Shaping a nanobody against a bacterial SCP2 domain

The target is a bacterial protein containing an SCP2 domain, a fold commonly associated with lipid binding. The site considered here is built mainly from helices, with smaller contributions from a strand and loops. It presents methionines, leucines and aromatic rings alongside a few polar side chains.

Target sequence: MAVDIQKLFNEEVPSKIAKNPDGAKAIGGKYQFDITGEGGGQWFLDLNAASAQAGNPGGADVTITISSTDFQKLYENPQANGMQLYFAGKLKFVGNQMLAMKLNKLFEL

Starting nanobody sequence: EVQLVESGGGLVQTGDSLRLSCAASGSTISGALLAWFRQAPGKQRELVARVDSYGTTEYADFAKVRFTISRDTAKQTVYLQMSSLRPEDTAVYYCAVELVFGKYWGQGTQVTVSS

This is the structural model for those sequences.
């Protein structure tokens, strides 16, 4: 099943943060998600402040860039698809790579 | 297709230095989190050091004083400078690209330190 990217970032992620703000702050960091193509968008997560918003206000510690189509592949099976997408240049991380290692914890809140 | 190829290993004496190199081909690793791991016979693979794209480093406790990780983005290469080698440093040393969903490994290079 395809993930609804708009619902994920506009509703599900903010709800997870609101449900467990101390957990979000324990992860920490400022994350910019730039999802290109149809159904994508831009989202900024400030886990230090346990907040989420649409757009790109600047100041992210790490920026994650991927197309909406490739995000579907990544979300469905990160272990099977993630490294291939990365080496193909379809998934990009710019900034604090050690902070990016905590991204799976965000979606596990 | 990406390949990570380690080199610079070998047989050395206690107290010697070695410089390990890992070269990437088939893709750029300029934005990658890069690491060295090692695996001694009968033990689990363990982190030695890592370096991010900005040059920020992290070291295992045993490596903090004696080992230095560095990278040369232009040459697509990561290095591990090892000094004051001891027999317990004997292992196969692997370079890796680390991402949240796993690690991509090189083939490894053997380092053997005799007493």
């Amino acid at each position: 099943m395809a993930v609804d990217i708009q619902k994920l970032f506009n509703e599900e992620v903010p709800s997870k943060i609101a449900k467990n703000p101390d957990g979000a702050k324990a992860i920490g960091g400022k994350y910019q998600f730039d999802i290109t193509g149809e159904g994508g968008g831009q989202w900024f997560l400030d886990l230090n402040a346990a907040s989420a918003q649409a757009g790109n206000p600047g100041g992210a510690d790490v920026t994650i860039t991927i197309s909406s189509t490739d995000f579907q592949k990544l979300y469905e099976n990160p272990q099977a698809n993630g490294m291939q997408l990365y080496f193909a240049g379809k998934l990009k991380f710019v900034g604090n790579q050690m902070l990016a290692m905590k991204l799976n914890k965000l979606f596990e809140l | 297709e990406v390949q990570l190829v380690e080199s610079g290993g070998g047989l050395v004496q206690t107290g010697d230095s070695l410089r390990l190199s890992c070269a990437a081909s088939g893709s750029t690793i300029s934005g990658a989190l890069l690491a060295w791991f090692r695996q001694a016979p009968g033990k689990q693979r363990e982190l030695v050091a890592r370096v991010d794209s900005y040059g920020t480093t992290e070291y295992a406790d045993f490596a903090k004083v004696r080992f230095t990780i560095s990278r040369d983005t232009a040459k697509q290469t990561v290095y591990l400078q090892m000094s004051s080698l001891r027999p317990e440093d004997t292992a196969v040393y692997y370079c890796a690209v680390e991402l949240v969903f796993g690690k991509y490994w090189g083939q490894g290079t053997q380092v053997t330190v005799s007493s």

All structures and binding outcomes described here are computed predictions, not experimental measurements. Residues are numbered sequentially along each chain, without an antibody numbering scheme.

The starting binder uses all three of its variable loops, or CDRs. CDR1 lies against target residues including Tyr86, Phe87 and Gln97, CDR2 meets target Gly95 and Met98, and CDR3 covers a largely nonpolar surface that includes target Met83, Phe93 and Met101. Each trial makes a change to the best design so far, called the incumbent, and is judged against it.

Trial 1 makes L99P in CDR3, where the leucine packs against target Met83, Tyr86 and Phe93. The change is predicted to impair binding, and the starting design stays. The variant has no reliably modelled pose, so its contacts are unknown. Proline has less reach than leucine and restricts the backbone, and either property could be responsible.

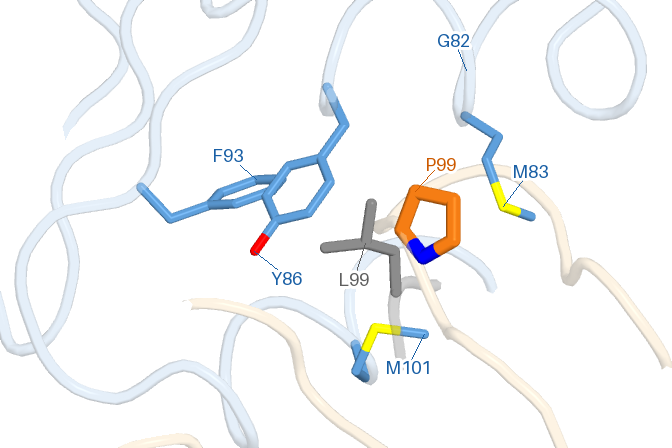
L99P, with the old side chain in gray, the new one in orange, and target residues including Met83, Tyr86 and Phe93 in blue. Here and below, any dashes link polar atoms that lie close in one sampled model; the text goes by what most predictions agree on, which may be fewer bonds.

Trial 2 tries L99V, replacing the same leucine against the same target patch. The prediction reads as a loss for binding, again without a dependable structure. Valine is nonpolar and lacks proline's ring, so its failure suggests that the length and shape of leucine matter as well as its hydrophobicity.

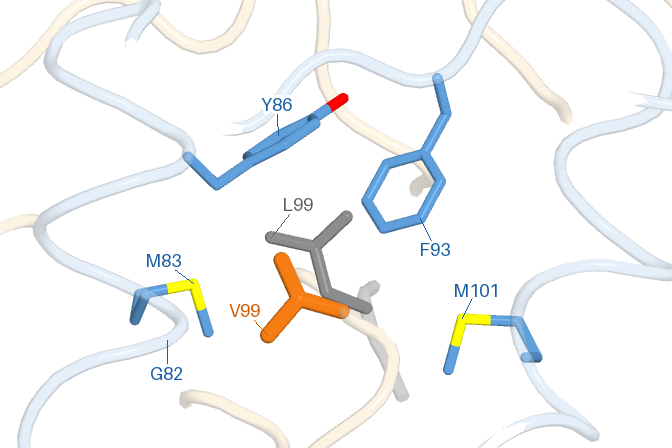
L99V beside target Met83, Tyr86 and Phe93.

Trial 3 makes V97N at the start of CDR3, where the valine rests on target Phe87. Incorporating it is expected to reduce affinity. No trustworthy pose emerges, but a polar amide is plausibly a poor partner for a phenyl ring, because it sheds water without gaining a good hydrogen bond.

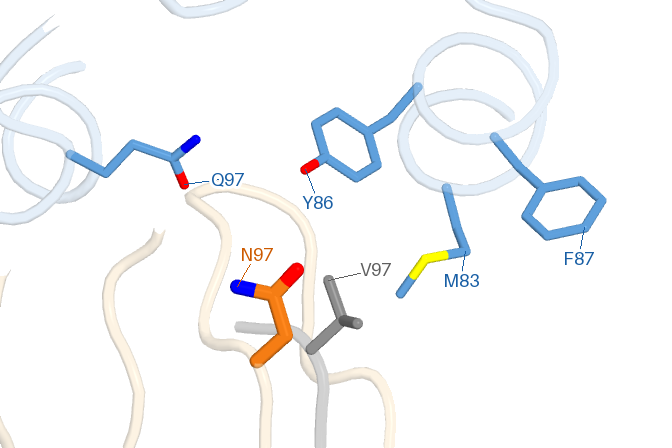
V97N with target Met83, Tyr86, Phe87 and Gln97.

Trial 4 makes F101M in CDR3, whose ring sits among target Leu74, Pro78, Gly82, Leu91 and Phe93. Computed binding strength is lower than for the incumbent. The variant cannot be placed with confidence; a flexible methionine probably fills this hydrophobic pocket less well than a broad, rigid ring.

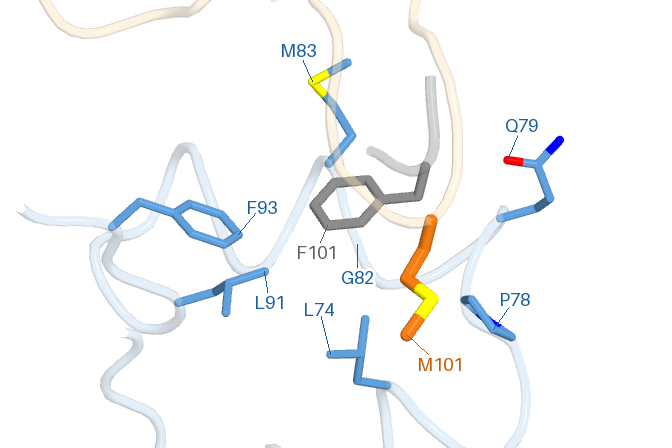
F101M among target Leu74, Pro78, Gly82, Leu91 and Phe93.

Trial 5 makes T28D in CDR1, at a threonine with no persistent target contact. Per the model, it probably enhances recognition of the target, and the variant becomes the incumbent. Asp28 makes no lasting contact either, but binder Ser53 in CDR2 gains a hydrogen bond to target Gln97. The benefit may be indirect, through loop conformation or charge, since contacts at the changed position do not explain it.

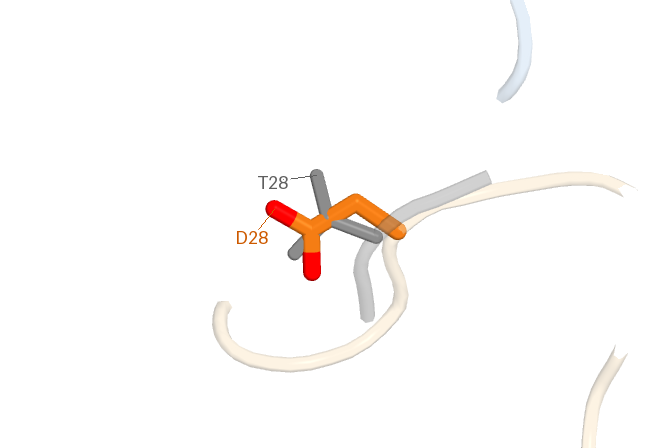
T28D, with no target residue near enough to be drawn.

Trial 6 makes Y104I in CDR3, where the tyrosine lies against target Met83 and Phe87. This change weakens predicted binding and is set aside. Its binding geometry is uncertain, but aromatic rings pair well with both methionine sulfur and other rings, and the shorter isoleucine may be unable to span these partners.

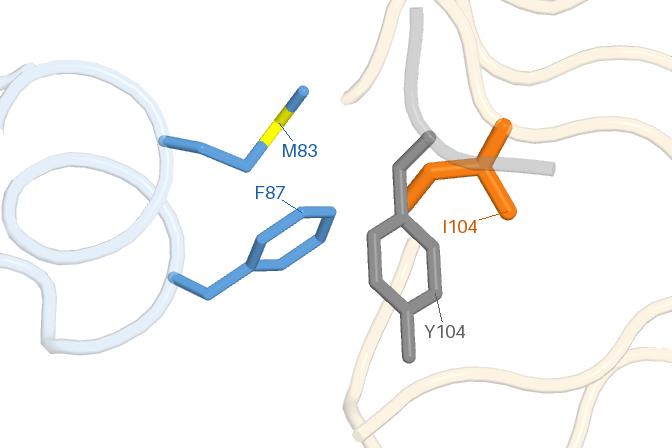
Y104I beside target Met83 and Phe87.

Trial 7 returns with V97A to the binder valine that touches target Phe87. On the computed evidence, this is a loss for binding. There is no reliable pose to inspect. Since alanine removes bulk without adding polarity, this result and that of V97N together suggest a need for enough nonpolar volume here.

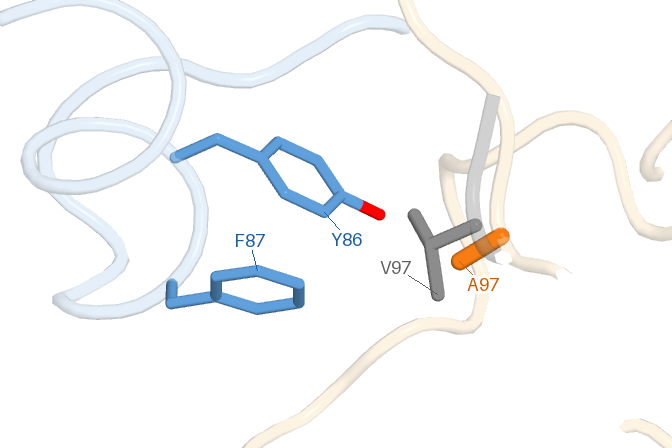
V97A beside target Tyr86 and Phe87.

Trial 8 makes R50L in CDR2, where the arginine leans on target Met98. Incorporating it is predicted to reduce affinity sharply, and the complex is no longer modelled with confidence. Leucine may lack the reach of arginine's long side chain, or the charge may help organize the binder's own surface. A nonpolar neighbor does not always call for a nonpolar residue.

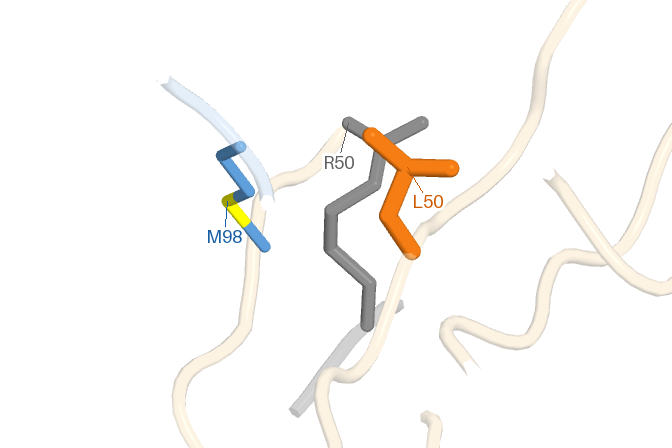
R50L next to target Met98.

Trial 9 makes V100Y in CDR3, where the incumbent's valine contacts target Met101, Leu103 and Asn104. Modelled binding strength is higher than for the incumbent, so T28D+V100Y is carried forward. The tyrosine keeps those partners and also reaches target Phe93 and Phe107, while binder Phe101 picks up target Met83. The larger ring appears to occupy hydrophobic space that valine leaves empty.

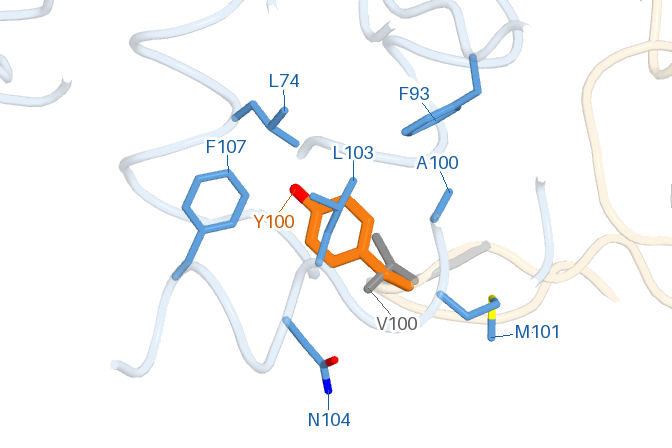
V100Y among target Phe93, Met101, Leu103, Asn104 and Phe107.

Trial 10 makes F101L, replacing a ring now surrounded by target Leu74, Pro78, Gly82, Met83 and Leu91. According to the model, it probably impairs recognition severely. No credible pose is available. With methionine and leucine both falling short, the pocket seems to prefer the size and flat face of phenylalanine.

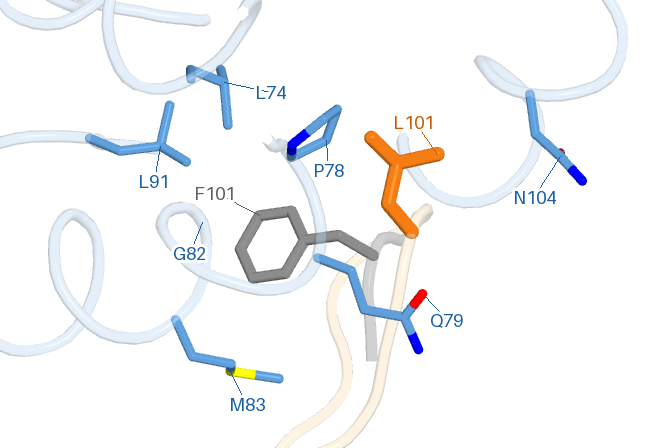
F101L among target Leu74, Pro78, Gly82, Met83 and Leu91.

Trial 11 makes G102Y in CDR3, at a glycine that only grazes target Met83. The change greatly weakens predicted binding and leaves the binder's placement unresolved. Glycine permits backbone angles that other residues resist and takes up very little room, so tyrosine may distort the loop or collide with its surroundings.

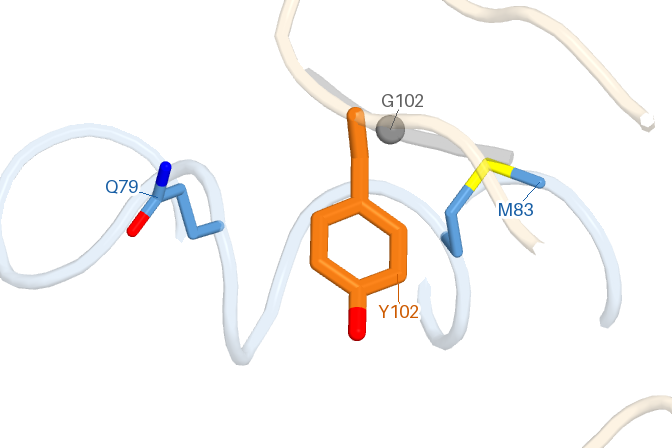
G102Y near target Gln79 and Met83.

Trial 12 makes D52Y in CDR2, where the aspartate lightly brushes target Asn96, Gln97 and Met98. The modelled result amounts to a loss for binding. Tyr52 does settle against target Gln97 and Met98, but binder Leu33 and Arg50 lose their contact with Met98, and binder Glu98 loses target Met101. The bulky ring seems to make its own contacts at the expense of its neighbors.

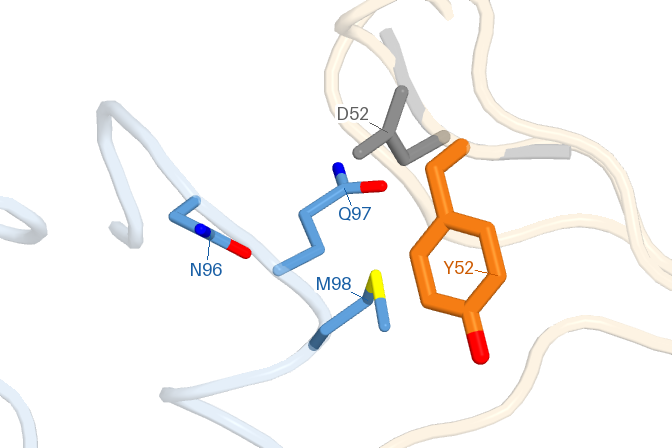
D52Y beside target Asn96, Gln97 and Met98.

Trial 13 makes L99W, enlarging the binder residue that meets target Met83, Tyr86 and Phe93. Introducing tryptophan is expected to lower affinity by a wide margin. No dependable structure results, though crowding is a reasonable guess. Both smaller and larger replacements score below leucine, which points to a closely fitted space.

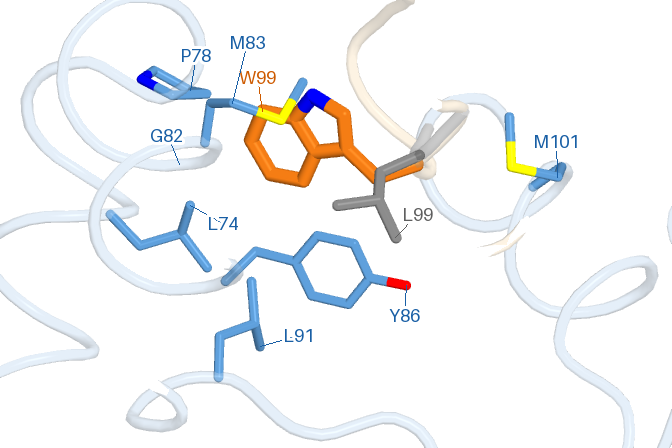
L99W with target residues including Met83, Tyr86, Leu91 and Met101.

Trial 14 makes I29L in CDR1, where the isoleucine has only glancing contact with target Tyr86 and Phe87. Predicted binding strength is far higher than for the incumbent, and T28D+I29L+V100Y takes its place. Leu29 packs against target Phe87. The backbone of binder Gly31 switches its hydrogen bond from target Gln97 to Tyr86, and the backbone of binder Ser30 takes up Gln97. Moving the side chain's branch point outward apparently lets the loop seat better without adding volume.

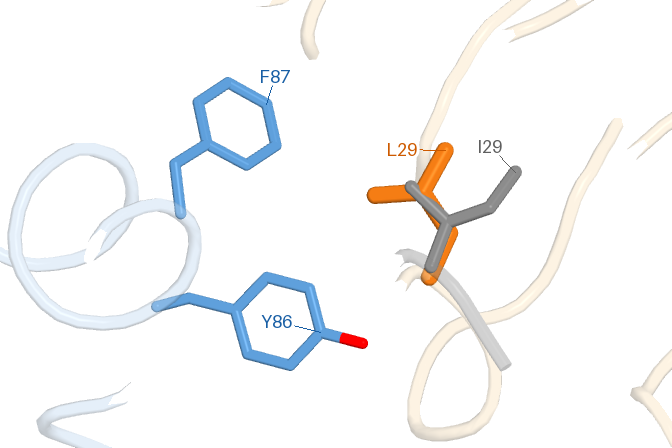
I29L beside target Tyr86 and Phe87.

Trial 15 makes Y54R in CDR2, where the tyrosine now just skims target Gly95 and Gln97. In the model, recognition is probably left about as it was, so the incumbent stays. Arg54 hydrogen bonds to the backbone of target Gly95 and lies against Gly95 and Asn96. Binder Gly31 replaces Ser30 in bonding to target Gln97, and binder Val97 regains contact with target Phe87. The cost of ordering and desolvating an arginine may offset these additions.

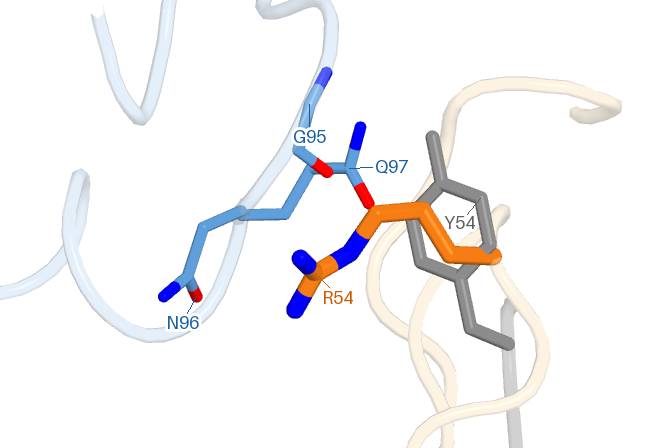
Y54R near target Gly95, Asn96 and Gln97.

Trial 16 makes K103R in CDR3, at a lysine that scarcely reaches target Met83. The change does little to predicted binding and is not kept. Arginine has the same marginal contact, consistent with a peripheral position where either long, positive side chain serves.

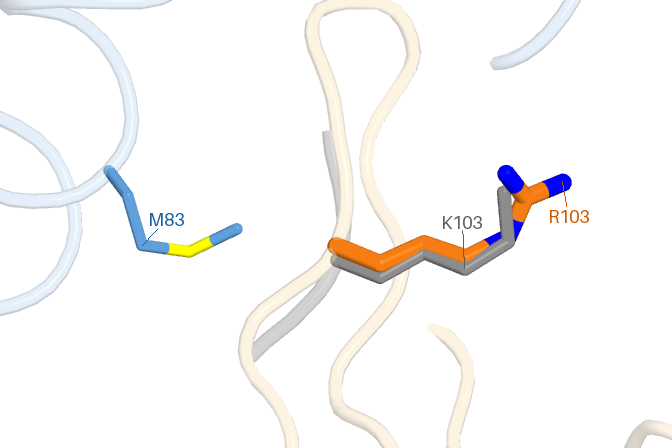
K103R near target Met83.

Trial 17 makes D28A in CDR1, where the aspartate now lies at the fringe of target Tyr86. The computation indicates a loss for binding, and the incumbent stands. Alanine is similarly peripheral, but the backbone of binder Ser30 trades target Gln97 for Tyr86, binder Gly31 loses its bond to Tyr86, and binder Tyr54 gains one to the backbone of target Gly95. Aspartate outperforms both threonine and alanine, perhaps by influencing how the loop sits.

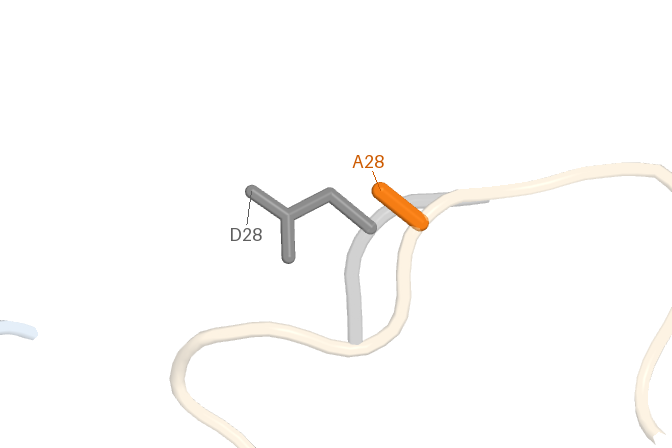
D28A, shown without target residues because none is close enough to draw.

The best design overall is T28D+I29L+V100Y. It is predicted to bind far better than the starting nanobody, and its interface is modelled with confidence.

Final nanobody sequence: EVQLVESGGGLVQTGDSLRLSCAASGSDLSGALLAWFRQAPGKQRELVARVDSYGTTEYADFAKVRFTISRDTAKQTVYLQMSSLRPEDTAVYYCAVELYFGKYWGQGTQVTVSS

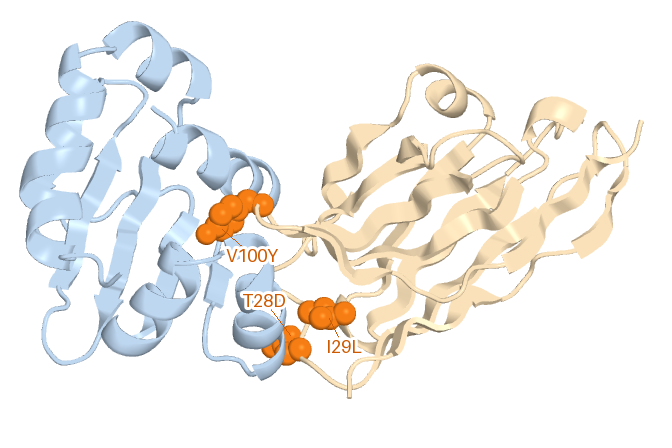
The final complex, with the target in pale blue, the binder in pale orange, and the side chains changed by T28D+I29L+V100Y as orange spheres.

Against this target, the predictions favor a closely fitted hydrophobic CDR3. Binder position 99 does best with leucine against target Met83, Tyr86 and Phe93, and position 100 with tyrosine reaching target Phe93, Met101, Leu103 and Asn104. Binder position 101 favors phenylalanine in the pocket around target Leu74, Pro78 and Leu91, and position 104 favors tyrosine across target Met83 and Phe87. Binder Val97 and Gly102 are worth keeping even though their direct contact is limited.

In CDR1, the predictions favor leucine at position 29 against target Phe87, aspartate at position 28 despite its slight contact, and a backbone placed to hydrogen bond with target Tyr86 and Gln97. In CDR2 they favor the long Arg50 against target Met98, with binder Ser53 bonding to target Gln97. Binder positions 54 and 103 accept arginine without a clear gain. The changes to avoid in the binder are aliphatic replacements for the rings at 101 and 104, leucine at 50, a smaller or polar residue at 97, resizing Leu99, and bulky rings at 52 or 102.